# Design review: a minibinder for a Rhizobium SDR oxidoreductase

The binder covered a β-strand, the aromatic loop after it and a largely hydrophobic helical face of the target, an SDR family NAD(P)-dependent oxidoreductase from Rhizobium. The binder's first strand paired with the target strand, while its second helix lay across the loop and helical face. All structures and outcomes here were computed, not measured.

Target sequence: MSRLSNMVTAVTDGGRGIGREIALQQAREGAKVAVLARTATEIEETVSLIEEEGGEAIAVSADLIGLAAVESAFTRVASELGPIDILINNHGSFQGFGPAWDCDPLVWWRDVEINLRGTFNTCRTAAPMMLAHGRAGS

Starting binder: GKRRIRIITTFGGYRIDISVDEEDINPDDFDEEELERLAKLFMKNLPEEIKKNDDKDKVLAKLAMFLAISELTINLIYEVLKKS

Folding the sequences together gives this model.
């Protein structure tokens, strides 16, 4: 059954763990999957796993805290797979766990960058593309 | 066709699914309804989260970050749809 047939899904942090599983499941449901993360070898492995099951995917290496990198990555996704229909934000970091008065502040701020700036960058880039996709042909 | 925003954000085992059609948007119901639903879901699961982590401060930090991410996502999507 292909619940997501003809859809394009972008999955962040899809190179391992839960993100990899999400990417595999999206592809099993018929979606074309873009797997985004910083580590090229991990996302290429996820793509290989999808292709072994007969799915379609690409690996796009990007550091999500860089807006230009995110914009470039999503442009590439649209070019190679088609307009994005679904964005799955799975990136996250909790390396600075602990009370604010007793944590390493640089690590804590890095978590904020990954979690909030990363999400801001992907959402602001993807949402207009989703809206423009609905107006294709104008 | 009319277009859908479909953004799913997962963090720390929690998930927000924002899937809206252009025609069905009511901006006033959007942010409050989703944030209330997520807060209720988290409170329902709180005992298990504390058991899994052994550290209440870590669980509360995870909740705070998840709610911040959810609110950012909801507000950004609302702004995009409002402008379209």
């Amino acid at each position: 059954m292909s619940r997501l047939s003809n859809m394009v899904t972008a999955v962040t942090d899809g190179g391992r763990g839960i993100g990899r599983e999400i990417a595999l499941q999206q592809a099993r449901e018929g979606a074309k999957v873009a797997v985004l993360a910083r580590t090229a070898t991990e996302i290429e492995e996820t793509v290989s796993l999808i292709e072994e099951e007969g799915g379609e995917a690409i690996a796009v290496s990007a550091d999500l805290i860089g807006l230009a990198a995110v914009e470039s990555a999503f442009t590439r996704v649209a070019s190679e797979l088609g307009p994005i229909d679904i964005l799955i934000n799975n990136h996250g970091s909790f390396q600075g766990f602990g009370p604010a008065w007793d944590c390493d502040p640089l690590v804590w701020w890095r978590d904020v960058e990954i979690n909030l700036r990363g999400t801001f960058n992907t959402c602001r880039t993807a949402a207009p593309m989703m809206l423009a996709h609905g107006r294709a042909g104008s | 066709g009319k277009r859908r925003i479909r953004i799913i954000t997962t963090f720390g085992g929690y998930r927000i699914d924002i899937s809206v059609d252009e025609e069905d948007i009511n901006p006033d119901d959007f942010d409050e309804e989703e944030l209330e639903r997520l807060a209720k879901l988290f409170m329902k699961n709180l005992p298990e989260e504390i058991k899994k982590n052994d550290d209440k401060d870590k669980v509360l930090a995870k909740l705070a970050m998840f709610l911040a991410i959810s609110e950012l996502t909801i507000n950004l999507i609302y702004e995009v749809l409002k402008k379209s």

Each design was made from, and compared with, the parent sequence, meaning the best design so far. Below, residues numbered up to 84 are the binder's, and those with higher numbers are the target's.

## 1. K62N

Lys62, on the binder's second helix, rested against target Phe94. Changing it to asparagine was predicted to destabilize the complex. The binder could not be placed reliably, perhaps because a short amide covers an aromatic ring less well than lysine's long aliphatic stem.

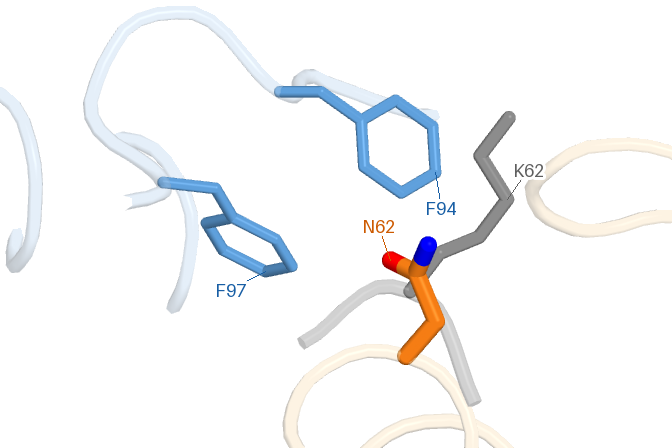
K62N near target Phe94 and Phe97, with the old side chain gray, the new one orange and target residues blue. In every panel, a dashed line is a polar contact in that particular model; the text counts only contacts that most of the models share.

## 2. M65I and L81V

Binder Met65 touched target Val112, Asn115 and Leu116, while Leu81 met Leu131. Together the changes were predicted to destabilize the complex, and no dependable arrangement emerged. Both β-branched replacements have less reach and suit helices less well, so either could have been responsible.

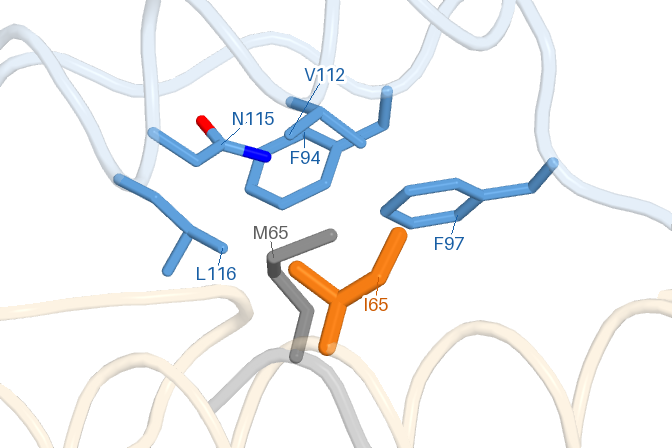
M65I beside target Phe94, Phe97, Val112, Asn115 and Leu116.

## 3. F11M and V80R

Phe11, on the binder's first strand, sat against target Gly92, Phe94 and Asn115, and Val80 contacted Ala127 and Leu131. The prediction was a destabilized complex, with the binder's position uncertain. Losing the ring or bringing charge to a hydrophobic patch could each explain it.

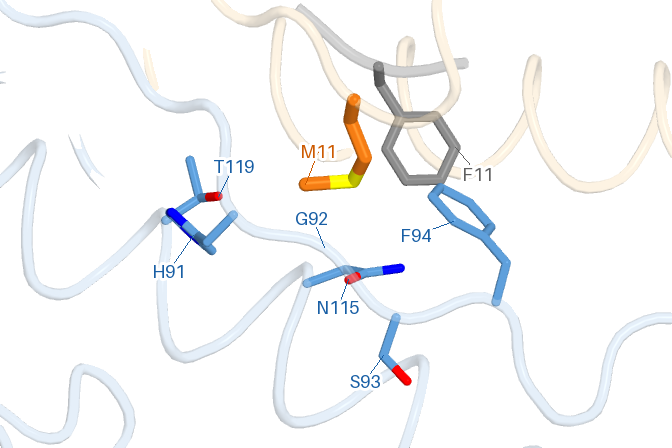
F11M near target Gly92, Phe94 and Asn115.

## 4. F11A

This design removed only the binder ring that met target Gly92, Phe94 and Asn115. That was predicted to destabilize the complex. No clear binding mode remained, probably because a methyl group cannot fill the space between the target's loop and helix.

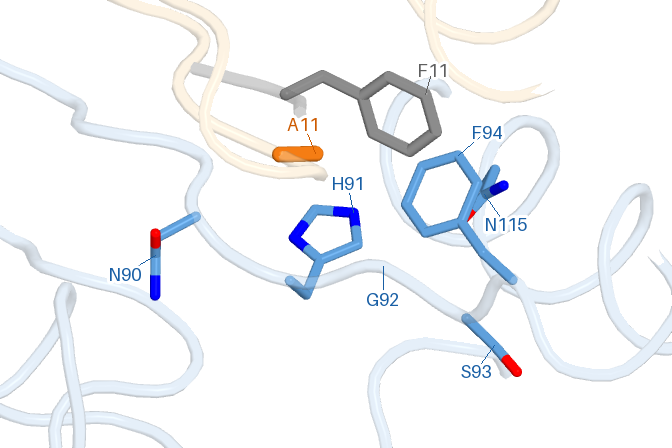
F11A with the target's Asn90 to Phe94 loop and Asn115.

## 5. A68P

Binder Ala68 only grazed target Leu116. Proline here was predicted to destabilize the complex and left the docking unresolved. Lacking a backbone amide hydrogen, it likely distorted the binder's interface helix.

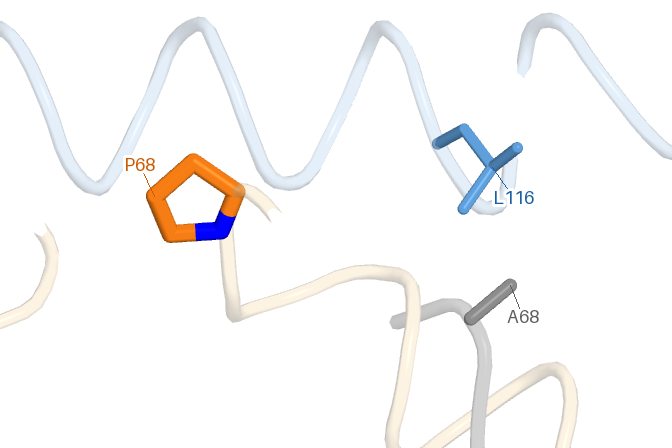
A68P laid onto the earlier design's pose, beside target Leu116.

## 6. V80A

Val80, late in the binder's second helix, leaned on target Ala127 and Leu131. Alanine was predicted to stabilize the complex, and this design became the parent sequence.

Ala80 only brushed those residues. Binder Thr73 gained contact with target Cys123, while Thr9 lost its hydrogen bond and packing with Asn89, and Leu76 left Arg124. The smaller side chain may have let the helix settle more comfortably.

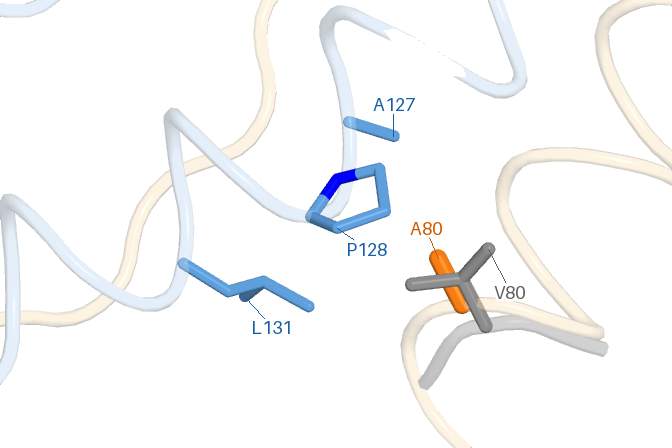
V80A facing target Ala127, Pro128 and Leu131.

## 7. T9V and I69M

Binder Thr9 now lightly touched target Asn89, and Ile69 lay against Asn115 and Thr119. The pair of changes was predicted to stabilize the complex, and both joined V80A in the parent sequence.

Val9 stayed marginal, while Met69 contacted Asn115 and Leu116. Binder Arg4 reached target Leu131, though close to the like-charged Arg135. Valine's preference for strands or methionine's flexible reach may have helped, but neither was tested alone.

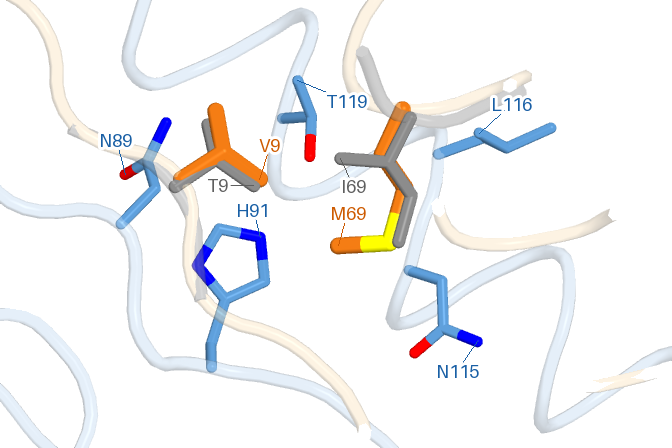
I69M and T9V near target Asn89, Asn115, Leu116 and Thr119.

## 8. A61Q and K62S

Binder Ala61 nestled against target Phe94 and Phe97, and Lys62 also met Phe94. Replacing both was predicted to destabilize the complex. Gln61 contacted Phe97 and Gly98, hydrogen bonding to the latter's backbone, but Ser62 only skimmed Phe97 and binder Phe11 lost Asn115. The new bond apparently did not repay the lost packing.

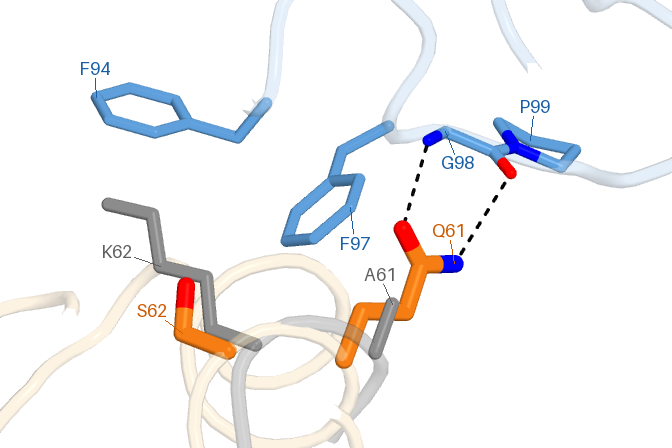
A61Q and K62S beside target Phe94, Phe97, Gly98 and Pro99.

## 9. K62D

Aspartate replaced the binder lysine lying on target Phe94. A large destabilization was predicted, with no trustworthy placement. As with asparagine, a short polar side chain probably suited the ring poorly, and the negative charge may have added a penalty.

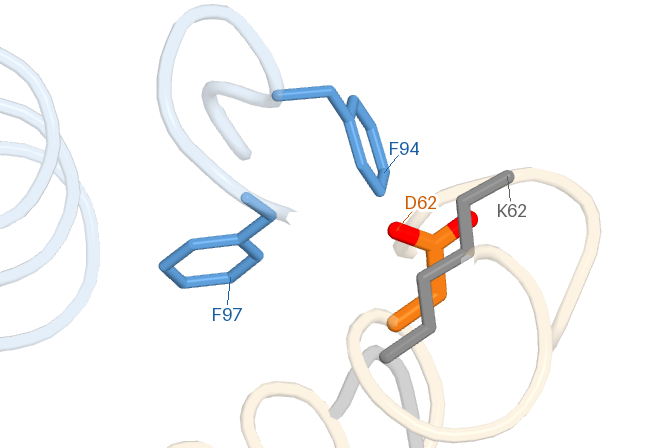
K62D next to target Phe94 and Phe97.

## 10. E22L and S84R

Both binder loop residues were peripheral: Glu22 grazed target Ser138, and Ser84 brushed Leu131 and Arg135. The changes were predicted to destabilize the complex severely. Arg84 might have repelled Arg135, but there was no reliable structure to show the cause.

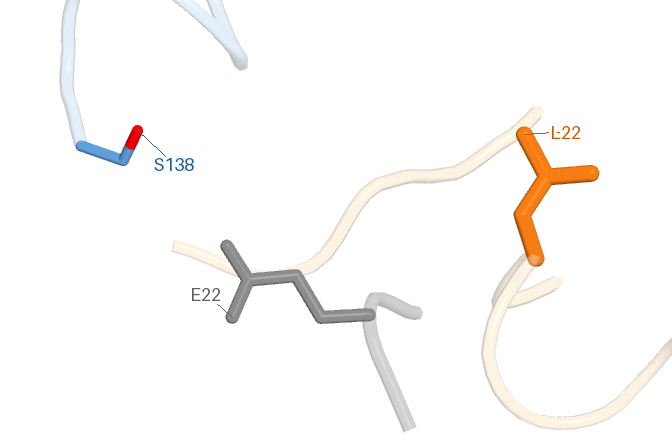
E22L laid onto the earlier design's pose, near target Ser138.

## 11. K2N and L76M

Binder Lys2 loosely touched target His133, Gly134, Gly137 and Ser138, while Leu76 pressed on Phe120 and Cys123. Predicted stability was essentially unchanged, so the parent sequence stayed. Asn2 made no lasting contact, and Met76 kept both partners and added Arg124, suggesting that either hydrophobic side chain fitted there.

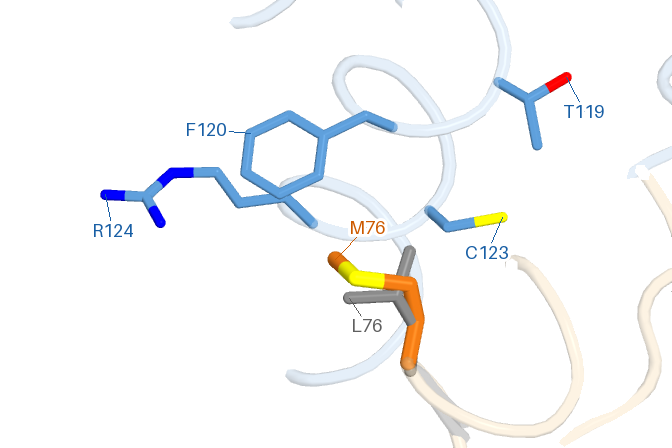
L76M against target Thr119, Phe120, Cys123 and Arg124.

## 12. V9L and D57Y

Binder Val9 and Asp57 made glancing contacts with target Asn89 and Pro99, respectively. This combination was predicted to destabilize the complex. Leu9 sat more firmly on Asn89, but Tyr57 found no steady partner and binder Ala61 lost Phe94. That loosening at the loop may have outweighed any relief from binder Arg4 leaving Arg135.

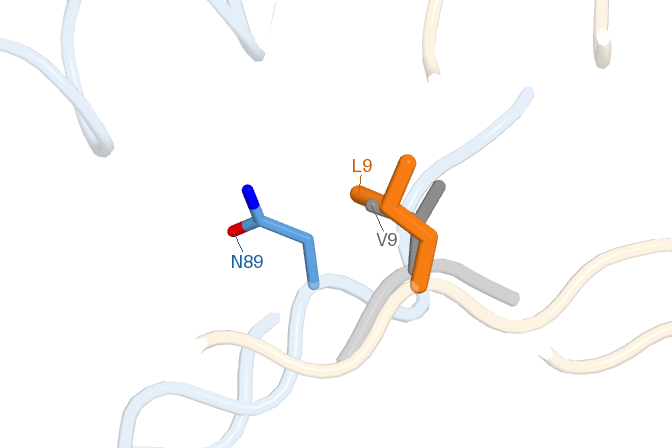
V9L beside target Asn89.

## 13. R4S and K58I

Binder Arg4 touched target Leu131 near Arg135, and Lys58 lay on Phe94. The predicted effect was neutral, and neither change was kept. Ser4 hydrogen bonded to the Arg135 backbone, Ile58 met Phe97 and binder Arg3 took over Leu131. However, binder Ile7 lost Met130 and Ala61 lost Phe94, so gains and losses plausibly cancelled.

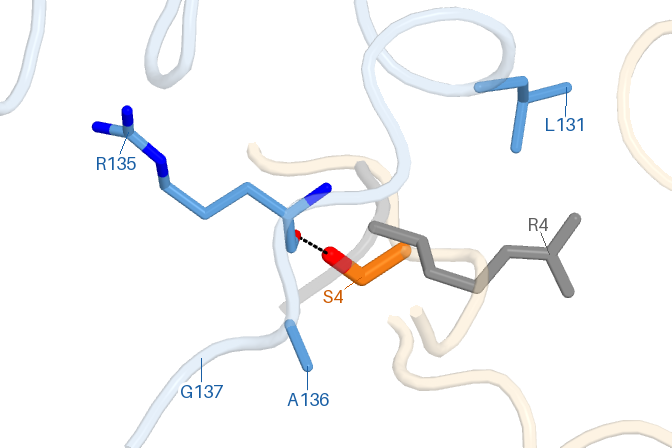
R4S near target Leu131, Arg135, Ala136 and Gly137.

## 14. F11N

Binder Phe11 spanned target Gly92, Ser93, Phe94 and Asn115. Asparagine was predicted to destabilize the complex greatly, leaving no credible docking. Together with the alanine and methionine designs, this suggested that the site favored a large aromatic side chain.

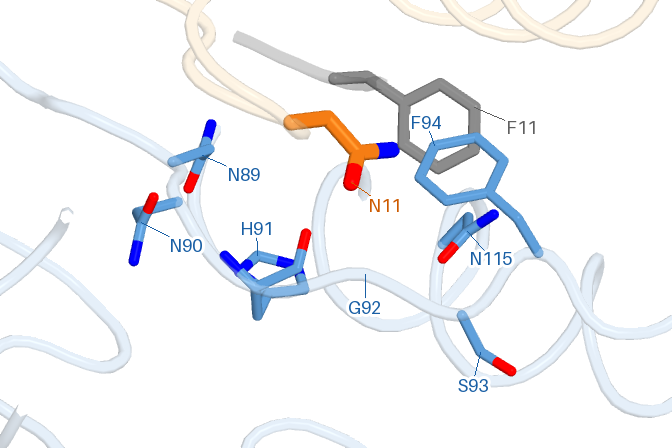
F11N among target Gly92, Ser93, Phe94 and Asn115.

## 15. K62D and M69V

Binder Lys62 contacted target Phe94, and Met69 met Asn115 and Leu116. Destabilization was predicted for the pair. Asp62 still touched Phe94, Val69 exchanged Leu116 for Thr119, and binder Arg3 replaced Arg4 on Leu131. Merely touching Phe94 was apparently not enough. The contacts did not explain why the penalty was milder than for K62D alone.

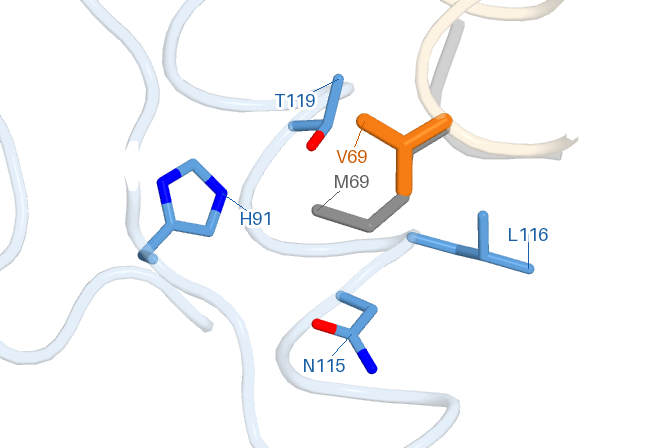
M69V near target His91, Asn115, Leu116 and Thr119.

## 16. F42V and A68M

Phe42, in the binder's first helix, had no persistent target contact, and Ala68 just reached target Leu116. These changes were predicted to stabilize the complex greatly, and both entered the parent sequence.

Val42 likewise lacked a steady partner and Met68 still only grazed Leu116, so the contacts did not explain the gain. Better packing within the binder was one possibility, but neither change could be credited separately.

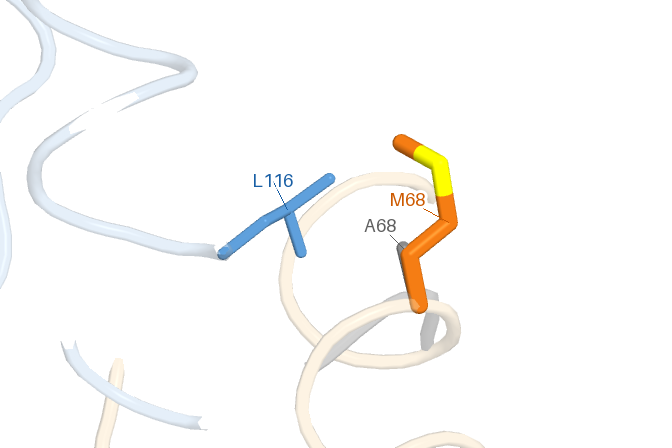
A68M beside target Leu116.

## 17. T10S and K58L

Binder Thr10 paired with the backbone of target Asn89 and hydrogen bonded to Asn90, while Lys58 covered Phe94 and Phe97. Changing both was predicted to destabilize the complex. Ser10 kept those bonds and sat against Asn90, and binder Phe11 and Lys62 gained Phe97. Leu58 touched only Phe97, however, and Ala61 lost Phe94. Reduced cover of Phe94, or serine's weaker strand preference, may have been the cost.

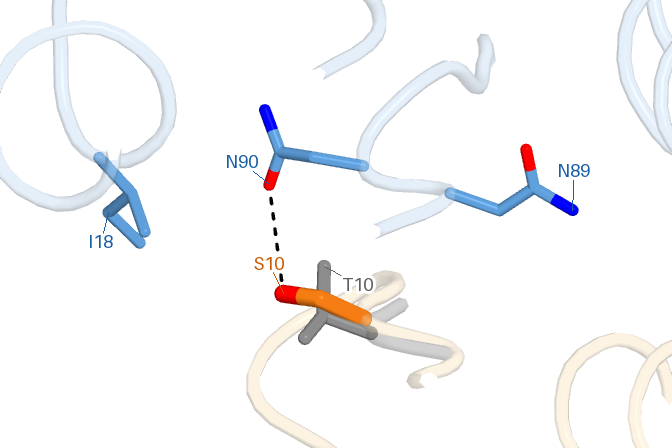
T10S near target Asn89 and Asn90.

## The resulting binder

Design 16 was the best overall, carrying T9V, F42V, A68M, I69M and V80A. Together they were predicted to stabilize the complex greatly relative to the start, with a confidently modelled interface.

Final binder: GKRRIRIIVTFGGYRIDISVDEEDINPDDFDEEELERLAKLVMKNLPEEIKKNDDKDKVLAKLAMFLMMSELTINLIYEALKKS

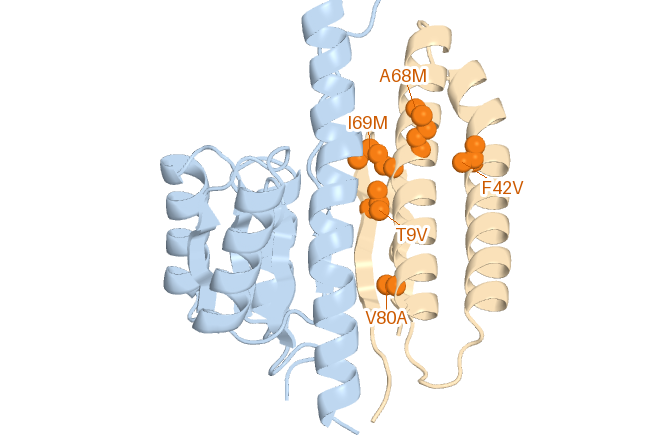
The whole final complex, with the target pale blue, the binder pale orange and side chains that differ from the start as orange spheres.

## What this target wants from a binder

The predictions favored a binder strand whose Arg6, Ile8 and Thr10 paired with the backbone of target Leu87 and Asn89, with hydrophobic Ile5 and Ile7 reaching Met130. They favored phenylalanine at position 11, and target Phe94 covered by small Ala61 and the long stems of Lys58 and Lys62.

Along the binder helix, the favored pattern was flexible Met65 and Met69 on target Asn115 and Leu116, hydrophobic residues at 72 and 76 on Phe120, and small alanine at 80. Val42 and Met68 were supported only as a pair, as were Val9 and Met69.

The predictions argued against removing the ring at 11, short polar or acidic residues at 62, and proline in the interface helix. New contacts elsewhere brought no net gain in designs that gave up packing on target Phe94.